# A nanobody against a DUF1797 family protein

Let us begin with an arginine. It stood on a helix near the N terminus of our target, a DUF1797 family protein from Lactobacillaceae, and the CDR3 loop of a 126-residue nanobody gathered around it. Arginine offers a binder both a positive charge to pair with and a long side chain to lean on.

The target sequence: MSEETGTLLESIIRRLRAMQFDHRSEEQTRYFEQFGVEVCKVTLNQTTGEWTVQDARTAPAFCYDNMDMVAVAVYDALTEFKAVF

The starting nanobody: EVQLVESGGGLVQPGGSLRLSCAASGRTSGTDEMAWYRQAPGKGRELVAGINVAGVTGYADSVKGRFTISRDNAKNTLYLQMNSLRPEDTAVYYCAAREWDTYPDPNGHDIGIYYWGQGTLVTVSS

The predicted pose of the binder on its target:
């Protein structure tokens, strides 16, 4: 067993935390892709602290003020996504 | 660095089956996604099947229902079970891993870090 093999949730949280600390812009955007297909887009407004999650297949985007809820939303999107190449 | 070594290729009759393996070693935290690609002579490399660390899978239409991708996280090994093989499945099969980029370019798009094996040849005689 690899001691460094993480979980999907750990990978998601690592990216979300990196958004919080990335001050290269006031708005941070990450696309969560799977097998080359966009699943969802996450934004963080550094000024307001507001997160949004936009599932590529649905509208509207949902707003959150809690990173844990964003992580759950992203996890659900990735695990429920069915891609056809 | 992640190192990938494929095995299990060979010559098989149409309608036959073959199982490919890919052993991953090194920093296996860098395998957020794993996949099989294939490349026939003179053609571009195409994605055949993918699997993420949570076990979610995806398949190319040309192999759906015939191929099954799986992953043993304890052994850090990726598999491709190929059934009902056809001559058009003849190709070099490559194991690939992708690591999500924590700090992507300023537009935030995930370009990922890719690792590739050397490939294993599958020949399906017509």

All structures and binding effects here were computed rather than measured, and they may be mistaken. Numbering is sequential along each chain, with no antibody scheme, and residues belong to the binder unless I assign them to the target.

Our arginine was target R15. At the start, W100 and D110 of CDR3 rested against it, while G108 and H109 met the target strand at Y31 and E33. CDR1 and CDR2 reached target L8, S11, Q34, F35 and T79, and the framework covered target F85. A script chose the replacements, and each design was built on and compared with the best one so far, which I call the reference.

## The target's strand and the CDR3 loop

The first design carried G50V and N52L in CDR2, and modeling suggested that the binder lost a great deal of affinity. G50 had lain at the edge of target F35 and F85, and N52 had hydrogen-bonded to target Q34. No reliable pose emerged. Valine may have crowded a tight spot, and a leucine side chain cannot form that bond, but the two effects were not separated.

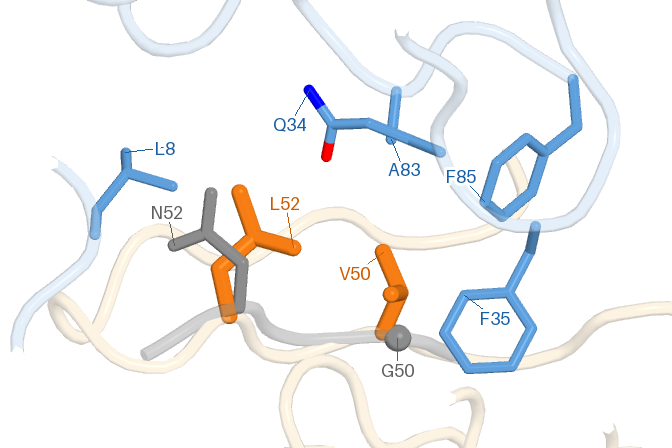
N52L and G50V near target Q34, F35 and F85, with old side chains gray, new ones orange and target residues blue. Only one of the repeated predictions is pictured each time, with dashes for its possible hydrogen bonds; some don't hold up in repeat predictions, and the text doesn't count them.

Versus the reference, P104V with H109R in CDR3 was predicted to bind worse. P104 had leaned on target R30 and bonded through its backbone to target R24, while H109 had touched target Y31 and hydrogen-bonded to target E33. The new complex was too uncertain to show which replacement mattered.

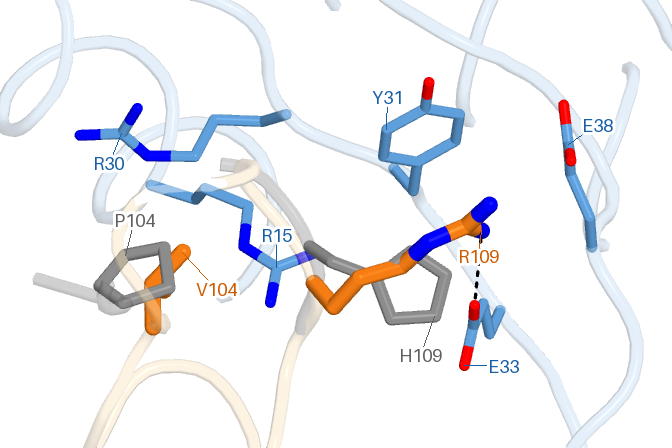
H109R and P104V beside target R30, Y31 and E33.

Pairing S29Y in CDR1 with P104M presumably made the binder inferior to the reference. S29 had only grazed target E4, and P104 had sat against target R30. Both side chains grew, but without a dependable pose I cannot say whether size was the problem.

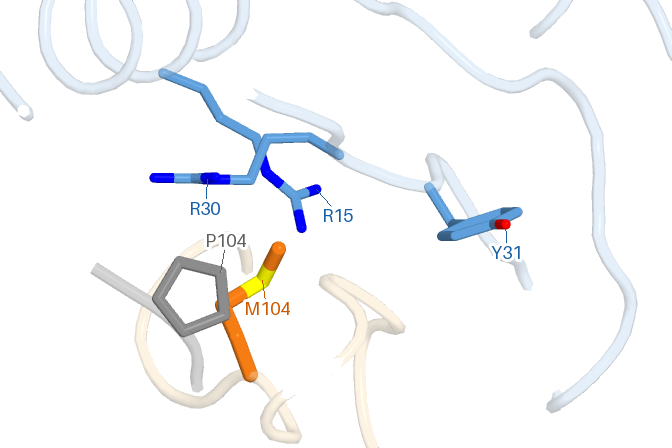
P104M with target R15, R30 and Y31.

Upon T102I and D105I in CDR3, modeling suggested that the binder roughly retained its affinity. Both positions had been marginal. I102 now lay against target R15 and made a backbone hydrogen bond to target R30, I105 found no lasting partner, and Y103 reached target D22. However, G108 lost its backbone bond to target Y31, and binder E33 left target Q34. Gains and losses may have cancelled, and the starting design remained the reference.

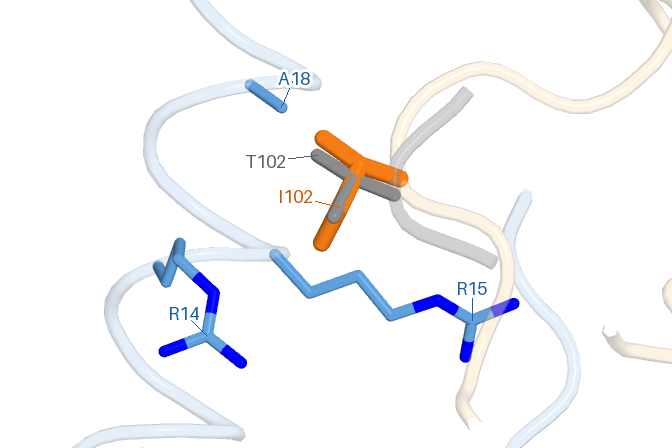
T102I beside target R14, R15 and A18.

Versus the reference, a design with T28I, V53I and D110Y, one in each CDR, was predicted to bind better. I28 stayed peripheral, near target E4. I53 extended the valine's contact with target L8 to T7. Where the aspartate had met only target R15, Y110 spread across target R15, R30 and Y31, plausibly because an aromatic ring lies well against arginines and other rings. T102 also gained target R14, although D32 lost its bond to target S11, binder E33 slipped from target Q34, and W100 from target L78. No replacement was tested alone, and all three entered the new reference.

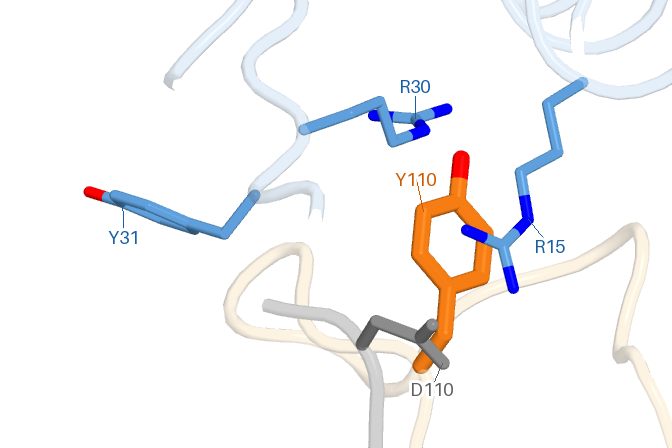
D110Y among target R15, R30 and Y31.

In terms of predicted binding, T57I in CDR2 with G108L in CDR3 made the binder far inferior to that reference. T57 had merely brushed target F35, whereas G108 had paired backbone to backbone with target Y31. The variant could not be placed with confidence. Glycine allows backbone shapes that leucine resists, so that pairing may have suffered.

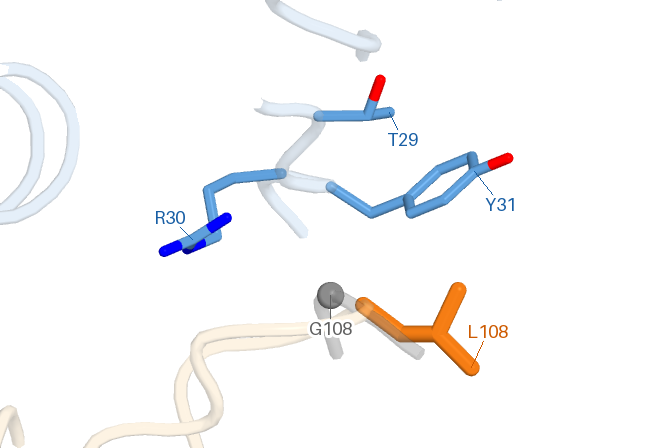
G108L alongside target T29, R30 and Y31.

## Around the arginine and the target's N terminus

Modeling suggested that, upon D101S and N107R in CDR3, the binder gained affinity. S101 kept the backbone hydrogen bond to target R15, and R107, like the asparagine, only skimmed target Y31. Elsewhere, the backbone of S29 bonded to target T5, W100 reached that same threonine, and R98 regained its original bond to the backbone of target E33, while Y103 left target A18. The unchanged local contacts did not explain the gain. Both replacements were carried forward.

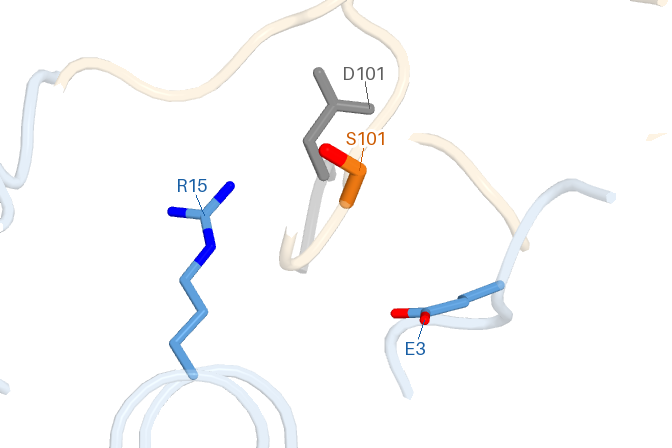
D101S with target E3 and R15.

Against this reference, R27Q in CDR1 with I51L in CDR2 was predicted to bind far worse. R27 had hovered by target S2 and E3, and glutamine held on to neither. L51 stayed at the fringe of target F35. D61 gained a backbone bond to target F85, and R98 lost its bond to target E33. Removing a positive charge near the target's acidic N terminus may have contributed, though these small shifts hardly accounted for so large a drop.

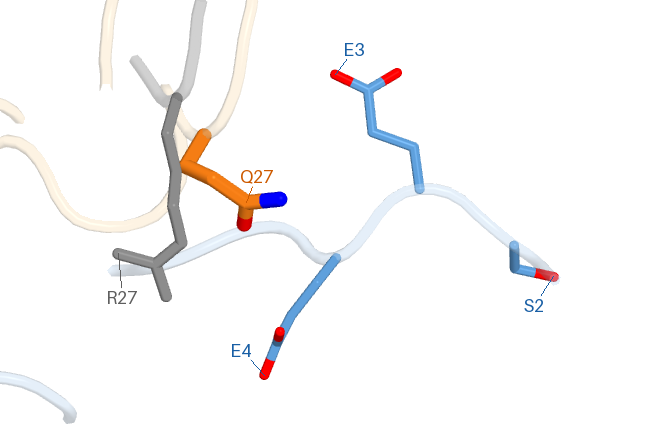
R27Q near target S2, E3 and E4.

G30H in CDR1 with W100D in CDR3 presumably left binding on par with the reference. Glycine had made little contact, but H30 lay along target S2, E3 and E4 and bonded to the backbone of that E3. Tryptophan had covered target T5, S11, R14 and R15; D100 hydrogen-bonded to the threonine and serine and formed salt bridges with the arginines. D32 also paired with target R15. These polar contacts may only have repaid the loss of a broad ring, and the reference stayed unchanged.

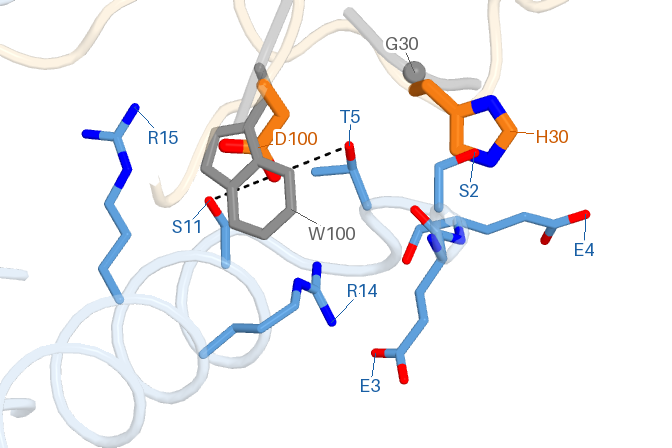
W100D and G30H with target S2, E3, E4, T5, S11, R14 and R15.

## CDR2 and its neighboring loops

With T57W in CDR2 and H109K in CDR3, the modeled affinity fell sharply. W57 gave up the threonine's faint contact with target F35, and framework L47 lost that phenylalanine too. K109 stayed against target Y31 and exchanged the histidine's hydrogen bond to target E33 for a salt bridge. Perhaps the bulky tryptophan disturbed the hydrophobic patch; in any case, a new salt bridge did not guarantee a better design.

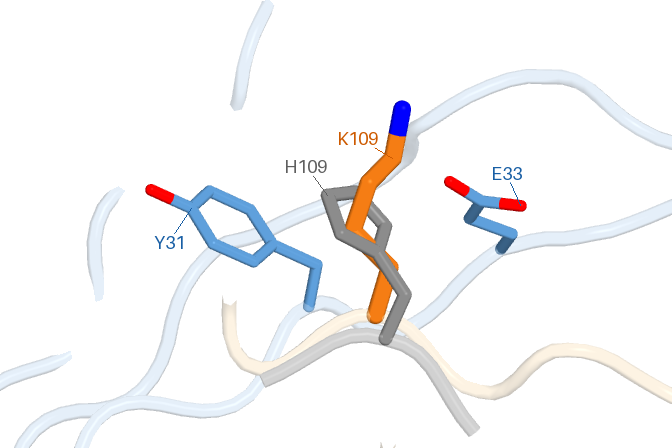
H109K beside target Y31 and E33.

Versus the reference, I53T with V56I in CDR2 was expected to bind far worse. I53 had rested on target T7 and L8, which the smaller, polar threonine scarcely reached, while I56 kept the valine's contact with target T79. S29 and R98 lost their bonds to the target, although W100 gained target E33 and Y110 gained target Y31. Poorer cover of target L8 was a plausible cause, but it was not isolated.

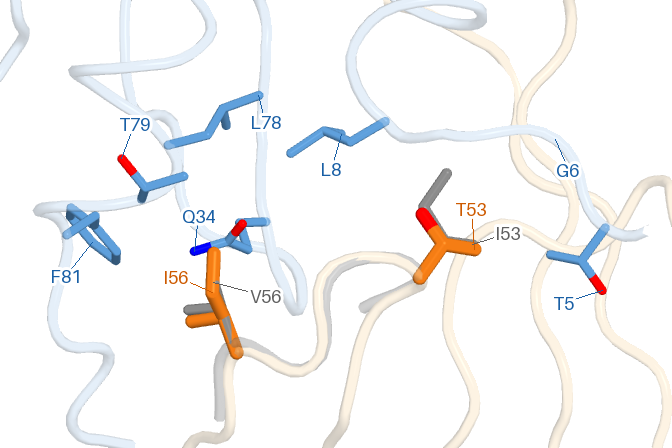
V56I and I53T near target G6, L8 and T79.

R27Y in CDR1, with R98T and S101G in CDR3, presumably made the binder far inferior. Y27 lost the arginine's light touch on the target's N terminus, T98 lost the bond to target E33, and G101 lost the backbone bond to target R15, perhaps because glycine loosened the loop. S29 also came away from target E4 and T5.

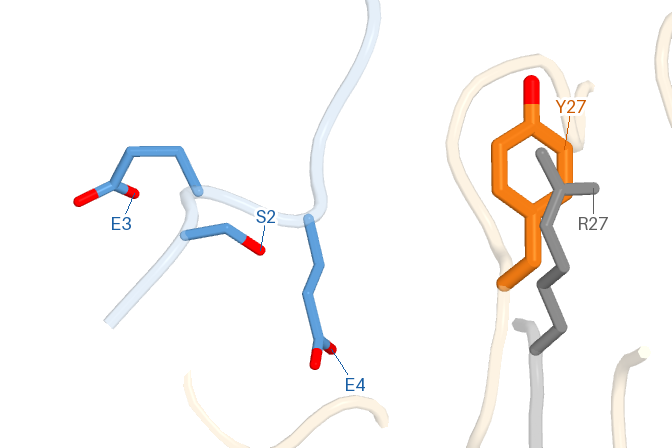
R27Y near target S2, E3 and E4.

The next design repeated I53T and V56I and added Y110S, and modeling suggested a large loss of affinity. The original residues had covered target T7, L8, T79, R15 and R30, and the variant had no trustworthy pose. Serine lacks the tyrosine's broad face, but the CDR2 pair had already fared badly without it, so its share remained unknown.

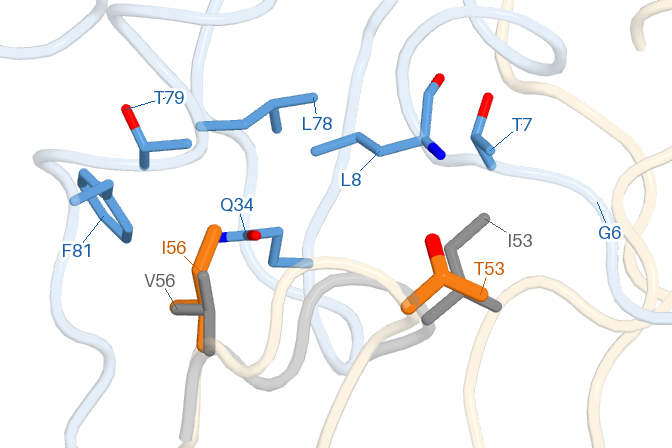
V56I and I53T with target T7, L8 and T79.

Compared with the reference, G50Q in CDR2 with E99D in CDR3 was predicted to bind far worse. G50 had just reached target F35, and E99 had lacked a stable partner. The new arrangement was unresolved. As with valine earlier, there may have been no room for a side chain at position 50, though neither replacement came alone.

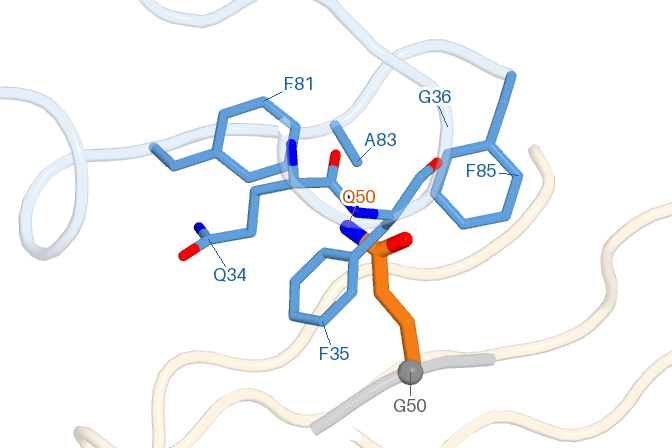
G50Q, laid onto the earlier design's pose, near target Q34, F35 and F85.

## The first helix and the nearby strand

In terms of computed binding, D32T, Y59I and W100K, one in each CDR, made the binder far inferior. D32 had lain loosely by target T5 and R15, Y59 by target A83 and F85, and W100 firmly against the target helix. No convincing pose was found. A lysine facing target R14 and R15 might have been repelled, especially with the nearby aspartate gone.

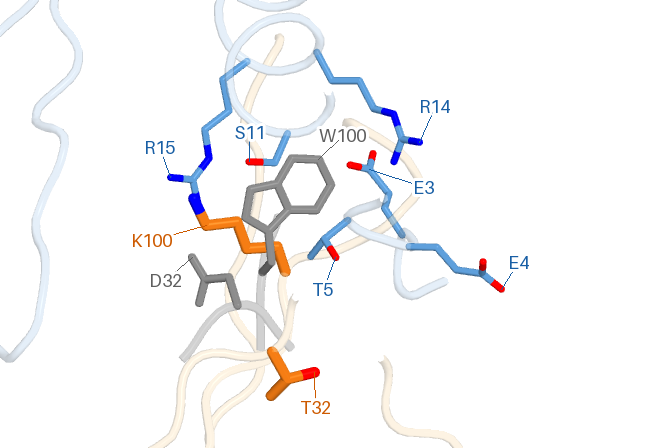
W100K and D32T, laid onto the earlier design's pose, near target T5, S11, R14 and R15.

Modeling suggested that, upon S29D and T31Q in CDR1 and I53Q in CDR2, the binder lost much of its affinity. S29 had held target E4 and T5, but D29 only grazed target G6, possibly pushed off by the neighboring glutamates. Position 31 remained marginal, and Q53 abandoned target T7 and L8, as expected if that spot preferred a nonpolar partner. W100 shifted from target T5 and S11 toward target R15 and E33, Y110 gained target Y31, and R98 lost its bond.

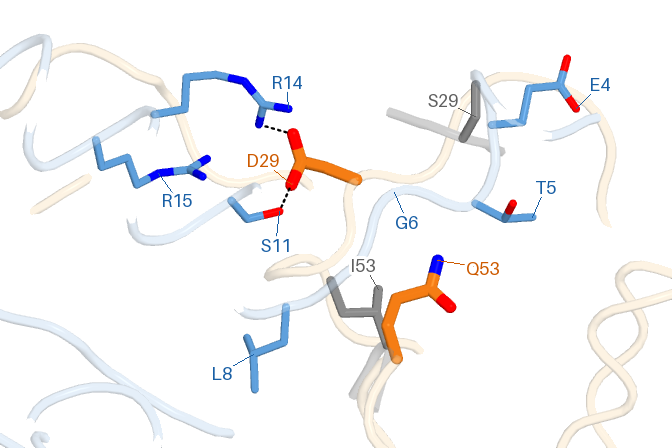
I53Q and S29D with target E4, T5, G6 and L8.

Versus the reference, T57L with W100N was predicted to bind worse. L57 touched target F35 as lightly as threonine had. N100 only skirted target S11, R14 and R15, which tryptophan had covered, and S29 lost its bonds to target T5. My inference is that asparagine offered those arginines neither the ring of tryptophan nor the charge of aspartate.

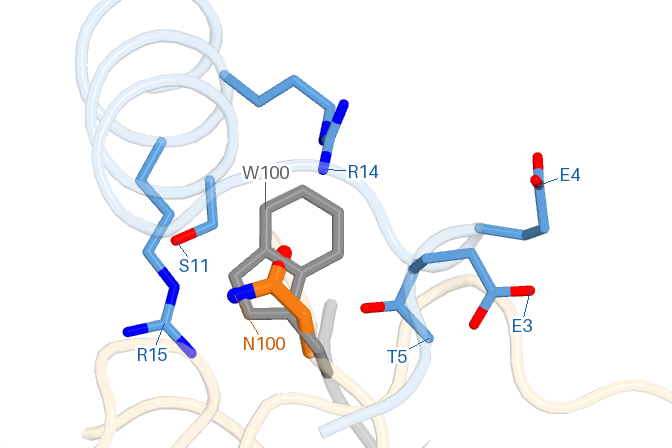
W100N facing target S11, R14 and R15.

In terms of predicted binding, R98L with P104V in CDR3 made the binder superior to the reference. L98 gave up the bond to target E33 and found no regular partner, while V104 leaned on target R30 as proline had. D32 bonded to target S11, binder E33 met target Q34, and W100 met target E33, as S29 released target E4 and T5. The loops may have settled differently, since the replaced residues' own contacts explained little. Both replacements were kept. P104V had fared worse alongside H109R in an earlier background, so a pair's outcome was no verdict on each member.

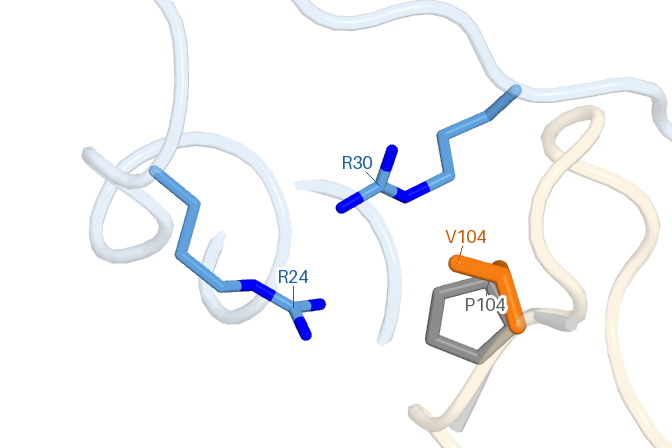
P104V beside target R24 and R30.

## What this target wanted from a binder

That design was the best overall, with a confidently modeled interface and far better predicted binding than the start. It carried T28I, V53I, R98L, D101S, P104V, N107R and D110Y.

The final sequence: EVQLVESGGGLVQPGGSLRLSCAASGRISGTDEMAWYRQAPGKGRELVAGINIAGVTGYADSVKGRFTISRDNAKNTLYLQMNSLRPEDTAVYYCAALEWSTYVDPRGHYIGIYYWGQGTLVTVSS

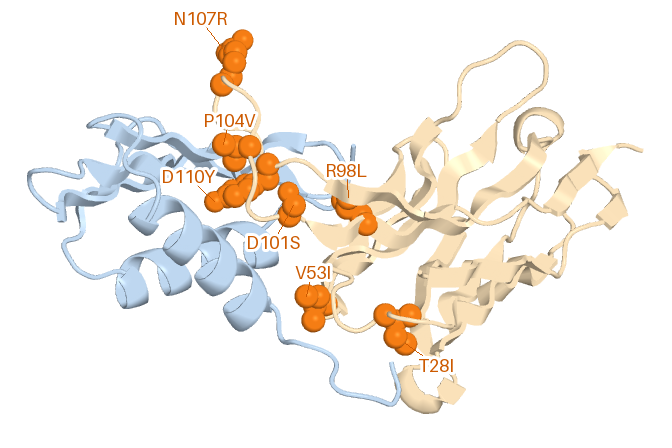
The whole final complex, with the target pale blue, the binder pale orange and the side chains that differ from the start as orange spheres.

The predictions favored broad side chains around target R15: tryptophan at 100 and tyrosine at 110, supported by T102, with V104 on target R30. Aspartate at 100 was tolerated alongside G30H. They favored a hydrophobic residue at 53 over target T7 and L8. Along the target strand, the best design kept N52 bonded to target Q34, with G108 and H109 at target Y31. Binder E33 and L47 covered target F35, V56 met target T79, and Y59, D61 and K64 held the target's C-terminal V84 and F85.

The predictions disfavored designs with larger residues at 50, 57 or 108, polar ones at 53, lysine or asparagine at 100, lysine or arginine at 109, or the loss of R27. The hydrogen bonds from S29 and R98 looked dispensable, since the best design did without them. Because replacements always came in groups, each of these preferences remained an inference.